Biochemist: The target is a flavoprotein from Actinomycetes: MSNRPVVYLIASAAPPVRQLDEPLALLDEAGYSVCVILTPTAATWTGPARLETKTGSPVRVHPRLPDEQDPLPPADAVLAAPTTFNTFNKVAAGISDTLAASLLNEFLGADIPMVFAPCVKQNLRQHPAYQSSLNQLSRCGVKVLEPDSITSRGQDNLATFNWPAIVFALLAESNGDKSA

The starting binder is a nanobody: QVQLQESGGGLVQPGGSLRLSCAASGFPFDVPGSSWVRQAPGEGREWVSYIFTKSGTTYYADSVKGRFTIARDNVKNTLYLLMDSLKSDDTAVYYCAREYLVNSGGRRARILAVWGQGTQVTVSS

Predicted structure:
């Protein structure tokens, strides 16, 4: 087992989930060991086996059997990226119907750095549920990135993330001790 | 011991340019990244730019995008901030910082940042 700090990259089914090689490389370079957790839909859009090869750790989608040990080490930081409208609201409402949602809910009660990178269009952000969820998560001390600051949309209207900005936000949230 | 020393600050007119330098010594070979942070009088710290050591991937704050460039010289172990089109709002003490992995009492390593002493940049007509 590596002595490196562990980050859980918990990803939902939004277009930037197809770009995970970039944040994986940046997180590895920043000194993290990365464990990837995908929502079931996100797993169908990606290649879990390929991501396992990239990270050297199991990629999780589904809850383990009751008698299995957790194959993942404890997390030192959490990056929820991308986060859909659905995942965002489920976590704020305490719904834990997938492994990804269950872990995010559990980490709200943990004293570890946590960053959410939502991929949610502006008109959907006007939905009352989104605003309520944003307030609730912010009150838990979770860093929620502003979607327009991290999202670009091409002519095909597919979202891509500014992954360097997102990974840097996690580093900033995870700040080590500062020296004079 | 790890040490960082900034230099290159000074007084410059709006629209002018400066190059800040940060000489590093005593760091482990494999550091994750380096940054420039600024602090204006009476304000909190603002992360200006970051560069990942291995890939050279960069991040810039929106306030400086297109005007500032972070760069490093691996031979001289020196970090630079090239500042163009300076504005009065850029007046601040500029600090460099480097991250490195530190063993934390026999448990997992932590990522820590070490800071320099800072160099003053003043943009005034």
């Amino acid at each position: 087992m590596s002595n490196r700090p562990v980050v859980y990259l918990i990803a939902s089914a939004a277009p930037p989930v197809r770009q995970l090689d970039e944040p994986l490389a940046l997180l590895d370079e920043a000194g993290y060991s990365v464990c990837v957790i995908l929502t079931p839909t996100a797993a169908t859009w990606t290649g879990p086996a390929r991501l396992e090869t990239k990270t050297g750790s199991p990629v999780r989608v589904h809850p383990r059997l009751p008698d299995e040990q957790d194959p993942l080490p404890p997390a030192d930081a959490v990056l929820a990226a991308p986060t859909t409208f659905n995942t965002f609201n489920k976590v704020a409402a305490g719904i834990s119907d997938t492994l990804a949602a269950s872990l995010l809910n559990e980490f709200l009660g943990a004293d570890i750095p946590m960053v959410f990178a939502p991929c949610v269009k502006q008109n959907l952000r006007q939905h009352p549920a989104y605003q309520s969820s944003l307030n609730q998560l912010s009150r838990c001390g979770v860093k929620v990135l502003e979607p327009d600051s991290i999202t670009s949309r091409g002519q095909d209207n597919l979202a891509t993330f500014n992954w360097p900005a997102i990974v840097f936000a996690l580093l900033a949230e995870s700040n080590g001790d500062k020296s004079a | 011991q790890v040490q960082l020393q900034e230099s290159g600050g000074g007084l410059v007119q709006p629209g002018g340019s400066l190059r800040l330098s940060c000489a590093a010594s005593g760091f482990p070979f494999d550091v994750p990244g380096s940054s420039w942070v600024r602090q204006a009088p009476g304000e909190g710290r603002e992360w200006v730019s970051y560069i990942f050591t291995k890939s050279g991937t960069t991040y810039y704050a929106d306030s400086v995008k297109g005007r500032f460039t972070i760069a490093r010289d691996n031979v001289k172990n020196t970090l630079y901030l090239l500042m163009d089109s300076l504005k009065s709002d850029d007046t601040a003490v500029y600090y460099c910082a480097r991250e490195y992995l530190v063993n934390s009492g026999g448990r997992r390593a932590r990522i820590l940042a070490v800071w320099g002493q800072g160099t003053q940049v003043t943009v005034s007509s």

Where do they meet, numbering each chain sequentially?

Structural biologist: Every structure and outcome here is computed, with no assay behind it. The nanobody's CDR2 covers a largely hydrophobic patch formed by target L26, P164, A165, V167, F168 and L171, and hydrogen-bonds to target E29 beside it. CDR1 touches target A30, while CDR3 reaches the target's terminal loops and D76. The starting design is our first template.

Biochemist: Does Y50→R with R107→K compromise recognition of the target?

Structural biologist: Yes, predicted recognition suffers badly. Binder Y50 lies against target F168 and L171, whereas R107 only grazes target N3. The variant has no reliable pose. A charge on that greasy patch is a plausible cause, but the two mutations aren't separated.

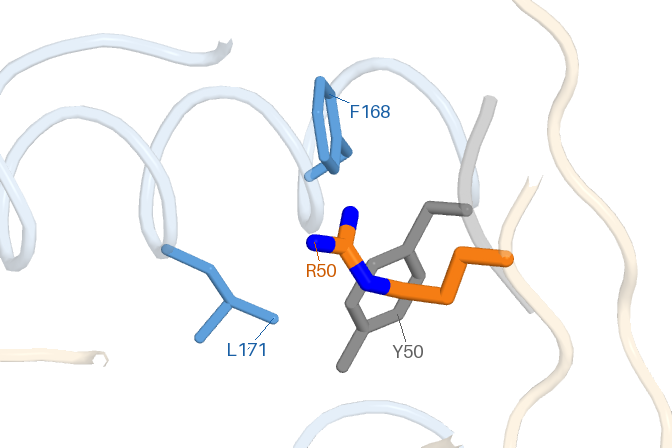
Y50→R beside target F168 and L171, with the old side chain gray, the new one orange and target residues blue. These views use one predicted model apiece and draw its polar contacts as dashes; the description keeps to bonds found in a majority of the models.

Biochemist: Summarise the binding consequence of F52→R.

Structural biologist: Greatly reduced binding is predicted. Binder F52 nestles among target L26, E29, V167 and L171. The arginine variant can't be placed with confidence, probably because burying a charge among those mostly nonpolar neighbours is costly.

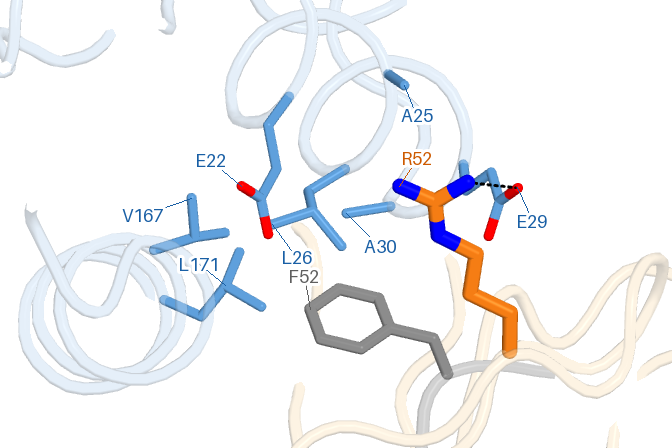
F52→R with target L26, E29, V167 and L171.

Biochemist: If we swap in S55→Y, does the binder hold on any differently?

Structural biologist: Yes, it is predicted to lose much of its hold. Binder S55 hydrogen-bonds to target E29 through both backbone and side chain. Tyrosine's hydroxyl sits much farther out and probably can't replace serine's, though no dependable pose shows this.

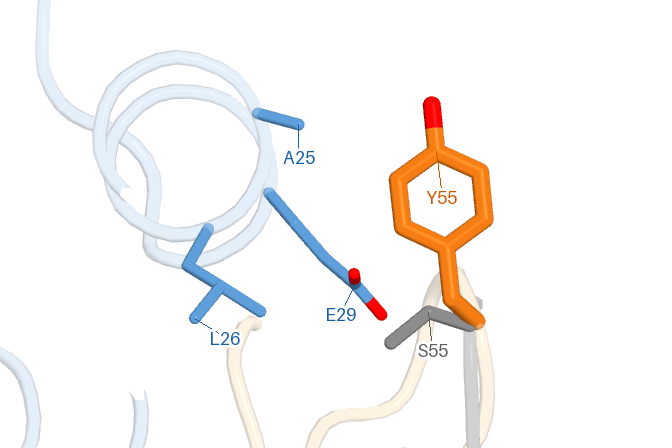
S55→Y laid onto the template's pose, near target A25, L26 and E29.

Biochemist: Does S55→H with T58→S weaken or strengthen binding?

Structural biologist: It weakens predicted binding. H55 keeps the backbone bond to target E29 and leans on target L26, but the side-chain bond is gone. Binder position 58 loses its faint touch on target P164. The pose shifts, and binder F52, T57 and R108 stop packing against target L171, L26 and D76, respectively. Either mutation could contribute.

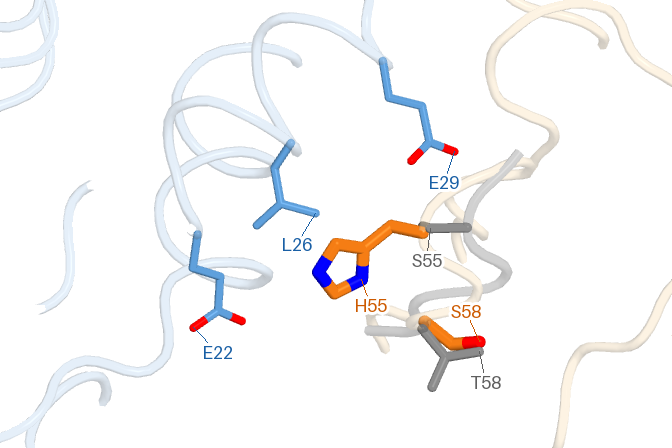
S55→H and T58→S with target E22, L26 and E29.

Biochemist: What is the expected outcome of R108→Y with L112→R, relative to the template?

Structural biologist: Likely comparable, so the template stays. Binder R108 forms a salt bridge with target D76 and a hydrogen bond to the backbone of target P74; tyrosine merely rests against D76. R112 gives up leucine's contacts with target G176 and D177. In the shifted pose, binder A109 trades its bond to target N3 for packing on target P5. This part of CDR3 seems adaptable.

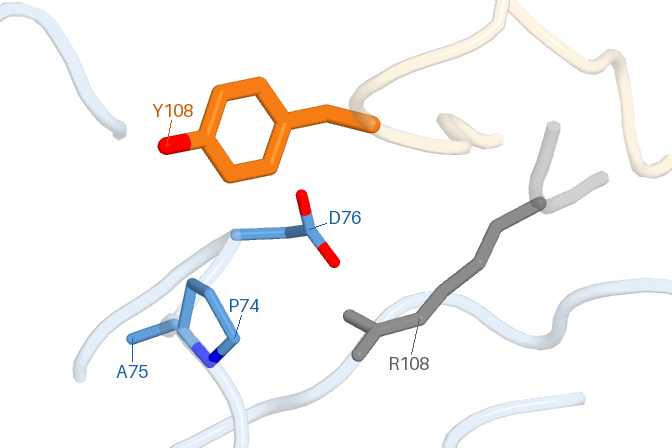
R108→Y near target P74, A75 and D76, with the old binder laid onto the new pose.

Biochemist: Does P32→W with F52→M compromise recognition?

Structural biologist: Yes, severely, in the prediction. Binder P32 sits against target A30, and F52 against the hydrophobic patch. No trustworthy pose emerges. Tryptophan may crowd CDR1, or flexible methionine may be a poor substitute for a flat ring.

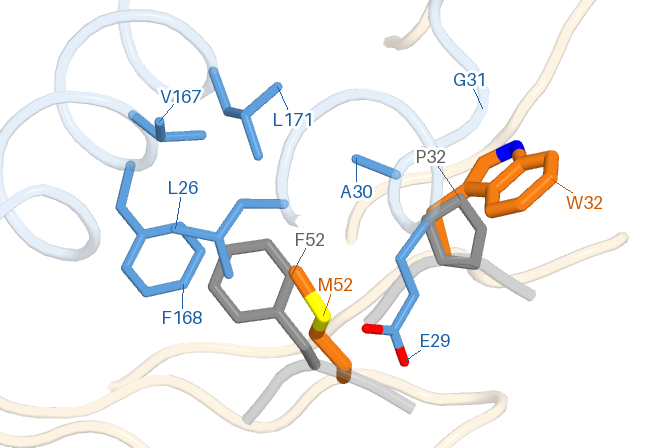
F52→M and P32→W with target L26, A30, V167 and L171.

Biochemist: Sum up what S55→N does to binding.

Structural biologist: Sharply reduced binding is expected, with the pose uncertain. Asparagine can donate hydrogen bonds, so polarity alone seems insufficient. Serine's short reach to target E29 may be what matters.

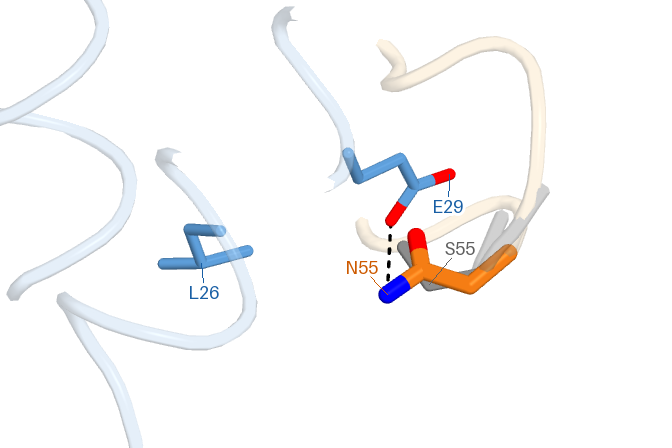
S55→N beside target L26 and E29.

Biochemist: With P32→Y and S55→N together, is the hold any different?

Structural biologist: Yes, the modelled hold is far poorer than the template's. The original residues contact target A30 and E29, and their replacements can't be reliably located. S55→N is already damaging alone, so we learn only that tyrosine doesn't rescue it.

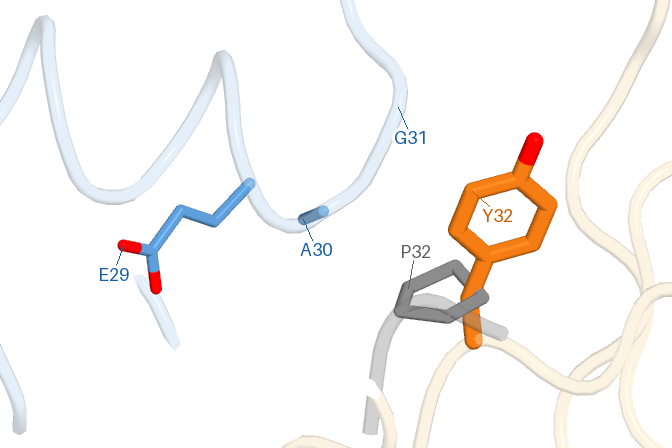
P32→Y near target E29, A30 and G31.

Biochemist: Does Y59→R with E99→D weaken or strengthen binding?

Structural biologist: It greatly weakens computed binding. Binder Y59 covers target A165 and F168, while E99 just brushes target L171. Replacing aromatic packing with a charge is my suspicion, but with two mutations and no settled pose, that remains an inference.

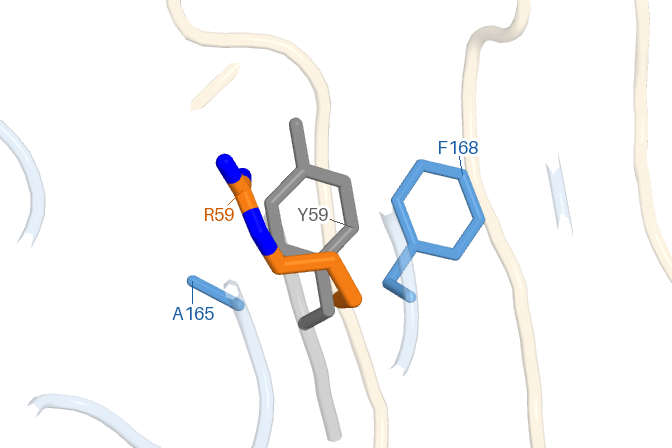
Y59→R beside target A165 and F168.

Biochemist: Report the expected outcome of F52→H.

Structural biologist: Likely much impaired relative to the template, with no convincing pose. Histidine keeps an aromatic ring, but a smaller, more polar one, which probably suits target L26, V167 and L171 poorly.

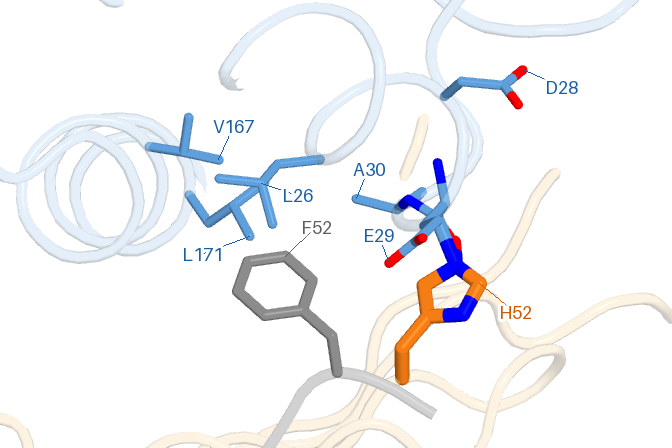
F52→H with target L26, E29, V167 and L171.

Biochemist: Is recognition compromised by S55→M with Y59→F?

Structural biologist: Yes, predicted recognition falls steeply. F59 retains tyrosine's contacts with target A165 and F168. M55 packs against target A25, L26 and E29 and keeps the backbone bond, but lacks serine's side-chain bond. The pose moves, and binder I111 replaces F52 against target L171. The other S55 variants point toward the lost serine, although Y59→F isn't cleared.

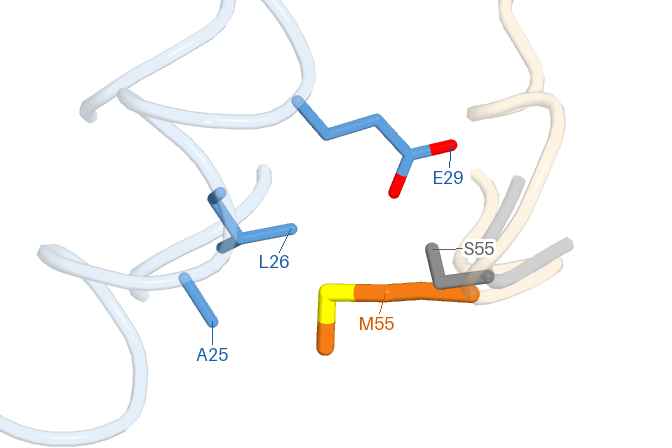
S55→M beside target A25, L26 and E29.

Biochemist: What is the consequence of F52→N for binding?

Structural biologist: Much reduced binding, as modelled. The variant's placement is unreliable, but a small polar amide presumably can't cover the target's hydrophobic patch as phenylalanine does.

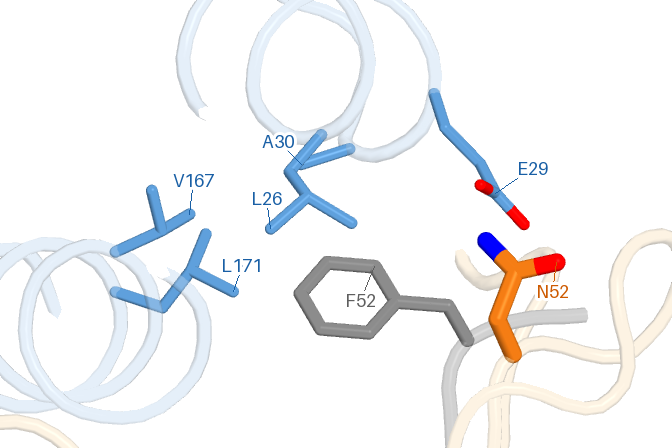
F52→N laid onto the template's pose, near target L26, E29, V167 and L171.

Biochemist: If we swap in F52→S and Y59→F, does the hold change?

Structural biologist: Yes, the predicted grip is far weaker, and no pose is credible. Serine removes the ring lying against target L26, V167 and L171, while F59 removes only a hydroxyl from the ring on target F168. The first seems the likelier cause, though neither is isolated.

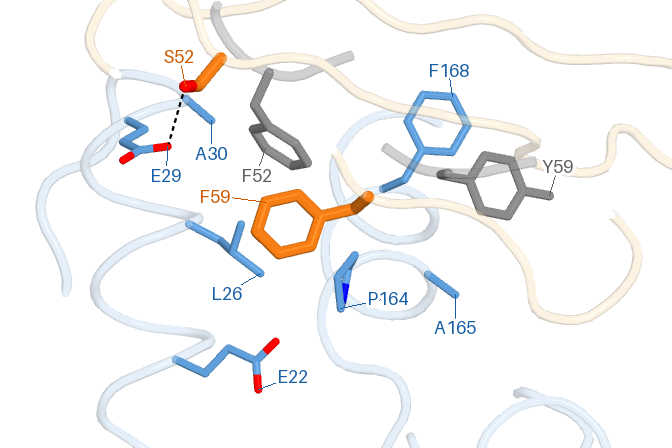
F52→S and Y59→F with target L26, E29, A165 and F168.

Biochemist: Does F52→W with A109→G weaken or strengthen binding?

Structural biologist: It greatly strengthens predicted binding, and this variant becomes the template. W52 keeps phenylalanine's partners, extends to target P164 and F168, and hydrogen-bonds to the backbone of target L26. An indole offers both a broader nonpolar face and an NH donor. G109 keeps alanine's backbone bond to target N3, and binder R108 gains contact with target P5. The contacts suggest a role for tryptophan, but glycine may contribute too.

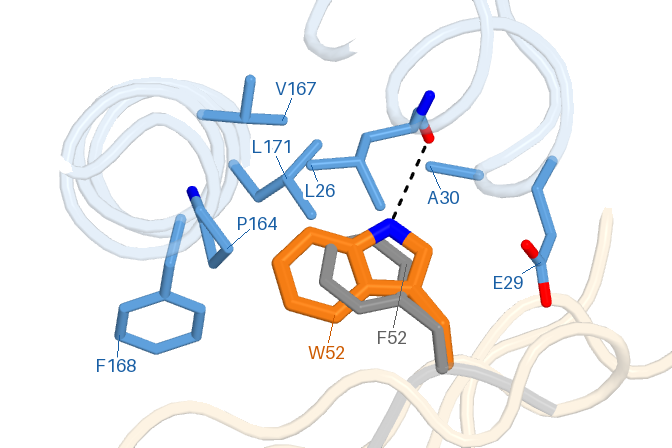
F52→W with target L26, E29, P164, V167, F168 and L171.

Biochemist: What should we expect from G33→N with S34→M?

Structural biologist: Likely impaired binding, so neither is kept. In the template, neither binder position steadily contacts the target. N33 only skims target E29 and A30, and M34 makes no lasting contact. Binder R107 gains a bond to the backbone of target D111, but binder P32 comes off target A30. CDR1 may change shape with the larger residues.

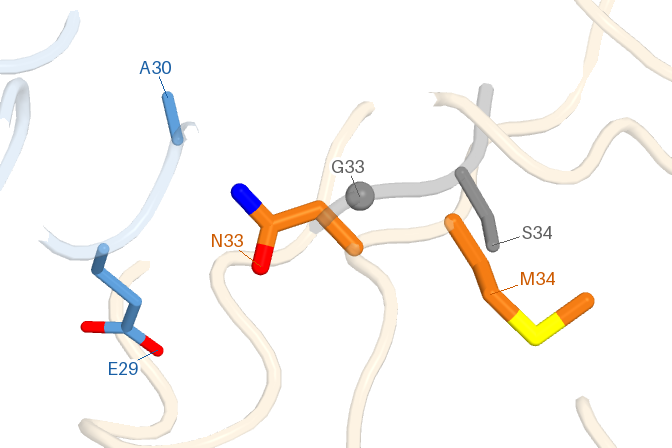
G33→N and S34→M with target E29 and A30.

Biochemist: Does P28→T compromise recognition?

Structural biologist: No, predicted recognition improves, and T28 joins the template. Neither proline nor threonine at this CDR1 position has a steady target partner, so its contacts don't explain the gain. Removing proline's backbone constraint might let the loop settle differently.

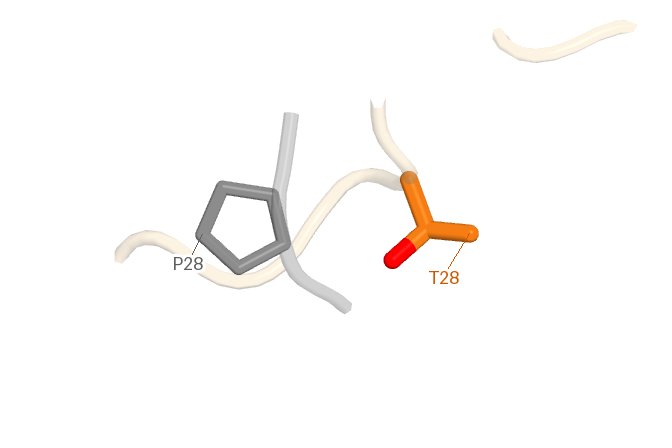
P28→T, with the old binder laid onto the new pose and no target residue close enough to draw.

Biochemist: Summarise the binding consequence of G109→A.

Structural biologist: Reduced binding is predicted, so glycine stays. In this template, binder G109 lightly touches target P5, Y32, D76 and S174. Alanine packs against P5 and D76 and forms a backbone bond with D76. However, binder T53 loses its bond to target E29, and binder R108 its bonds to the backbone of target N3 and R4. Glycine's small size or flexibility may allow a better overall fit, which cautions against crediting the earlier gain to tryptophan alone.

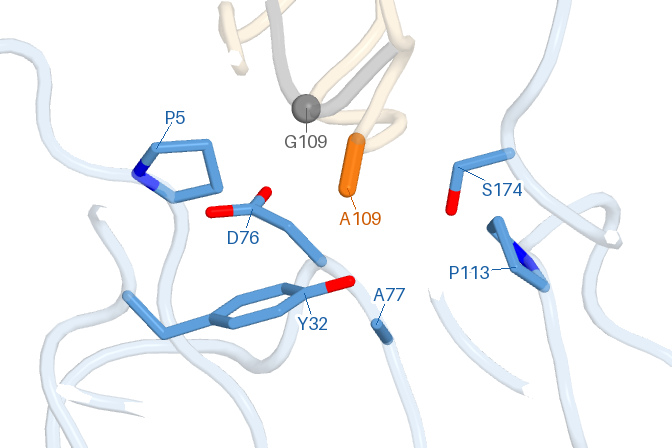
G109→A with target P5, Y32, D76 and S174.

Biochemist: Which design comes out best overall?

Structural biologist: The one carrying P28→T, F52→W and A109→G: QVQLQESGGGLVQPGGSLRLSCAASGFTFDVPGSSWVRQAPGEGREWVSYIWTKSGTTYYADSVKGRFTIARDNVKNTLYLLMDSLKSDDTAVYYCAREYLVNSGGRRGRILAVWGQGTQVTVSS

It is predicted to bind far better than the start, and its interface is modelled with confidence.

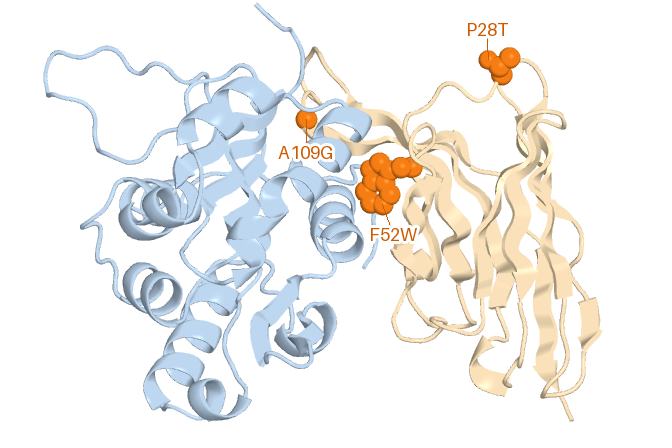
The final complex, with the target pale blue, the binder pale orange and the side chains that differ from the start as orange spheres.

Biochemist: So what does this target want from a binder?

Structural biologist: The predictions favor an aromatic CDR2 face on the hydrophobic patch. Binder W52 covers target L26, P164, V167 and F168 and bonds to L26's backbone, flanked by binder Y50 and Y59 against target F168. Alongside, the backbone of binder residues 53 to 55 holds target E29, helped by S55's short hydroxyl side chain.

They also favor glycine over alanine at binder position 109, and threonine over proline at 28, outside the contact surface. In CDR3, R108 pairs with target D76 and I111 makes backbone bonds with target S174 and G176, although the salt bridge appears dispensable in the starting design.

They disfavor smaller or charged residues at binder position 52 and larger ones at 55. Arginine at 50 or 59 and extra bulk at 32 to 34 also look risky, though that evidence comes only from paired mutations.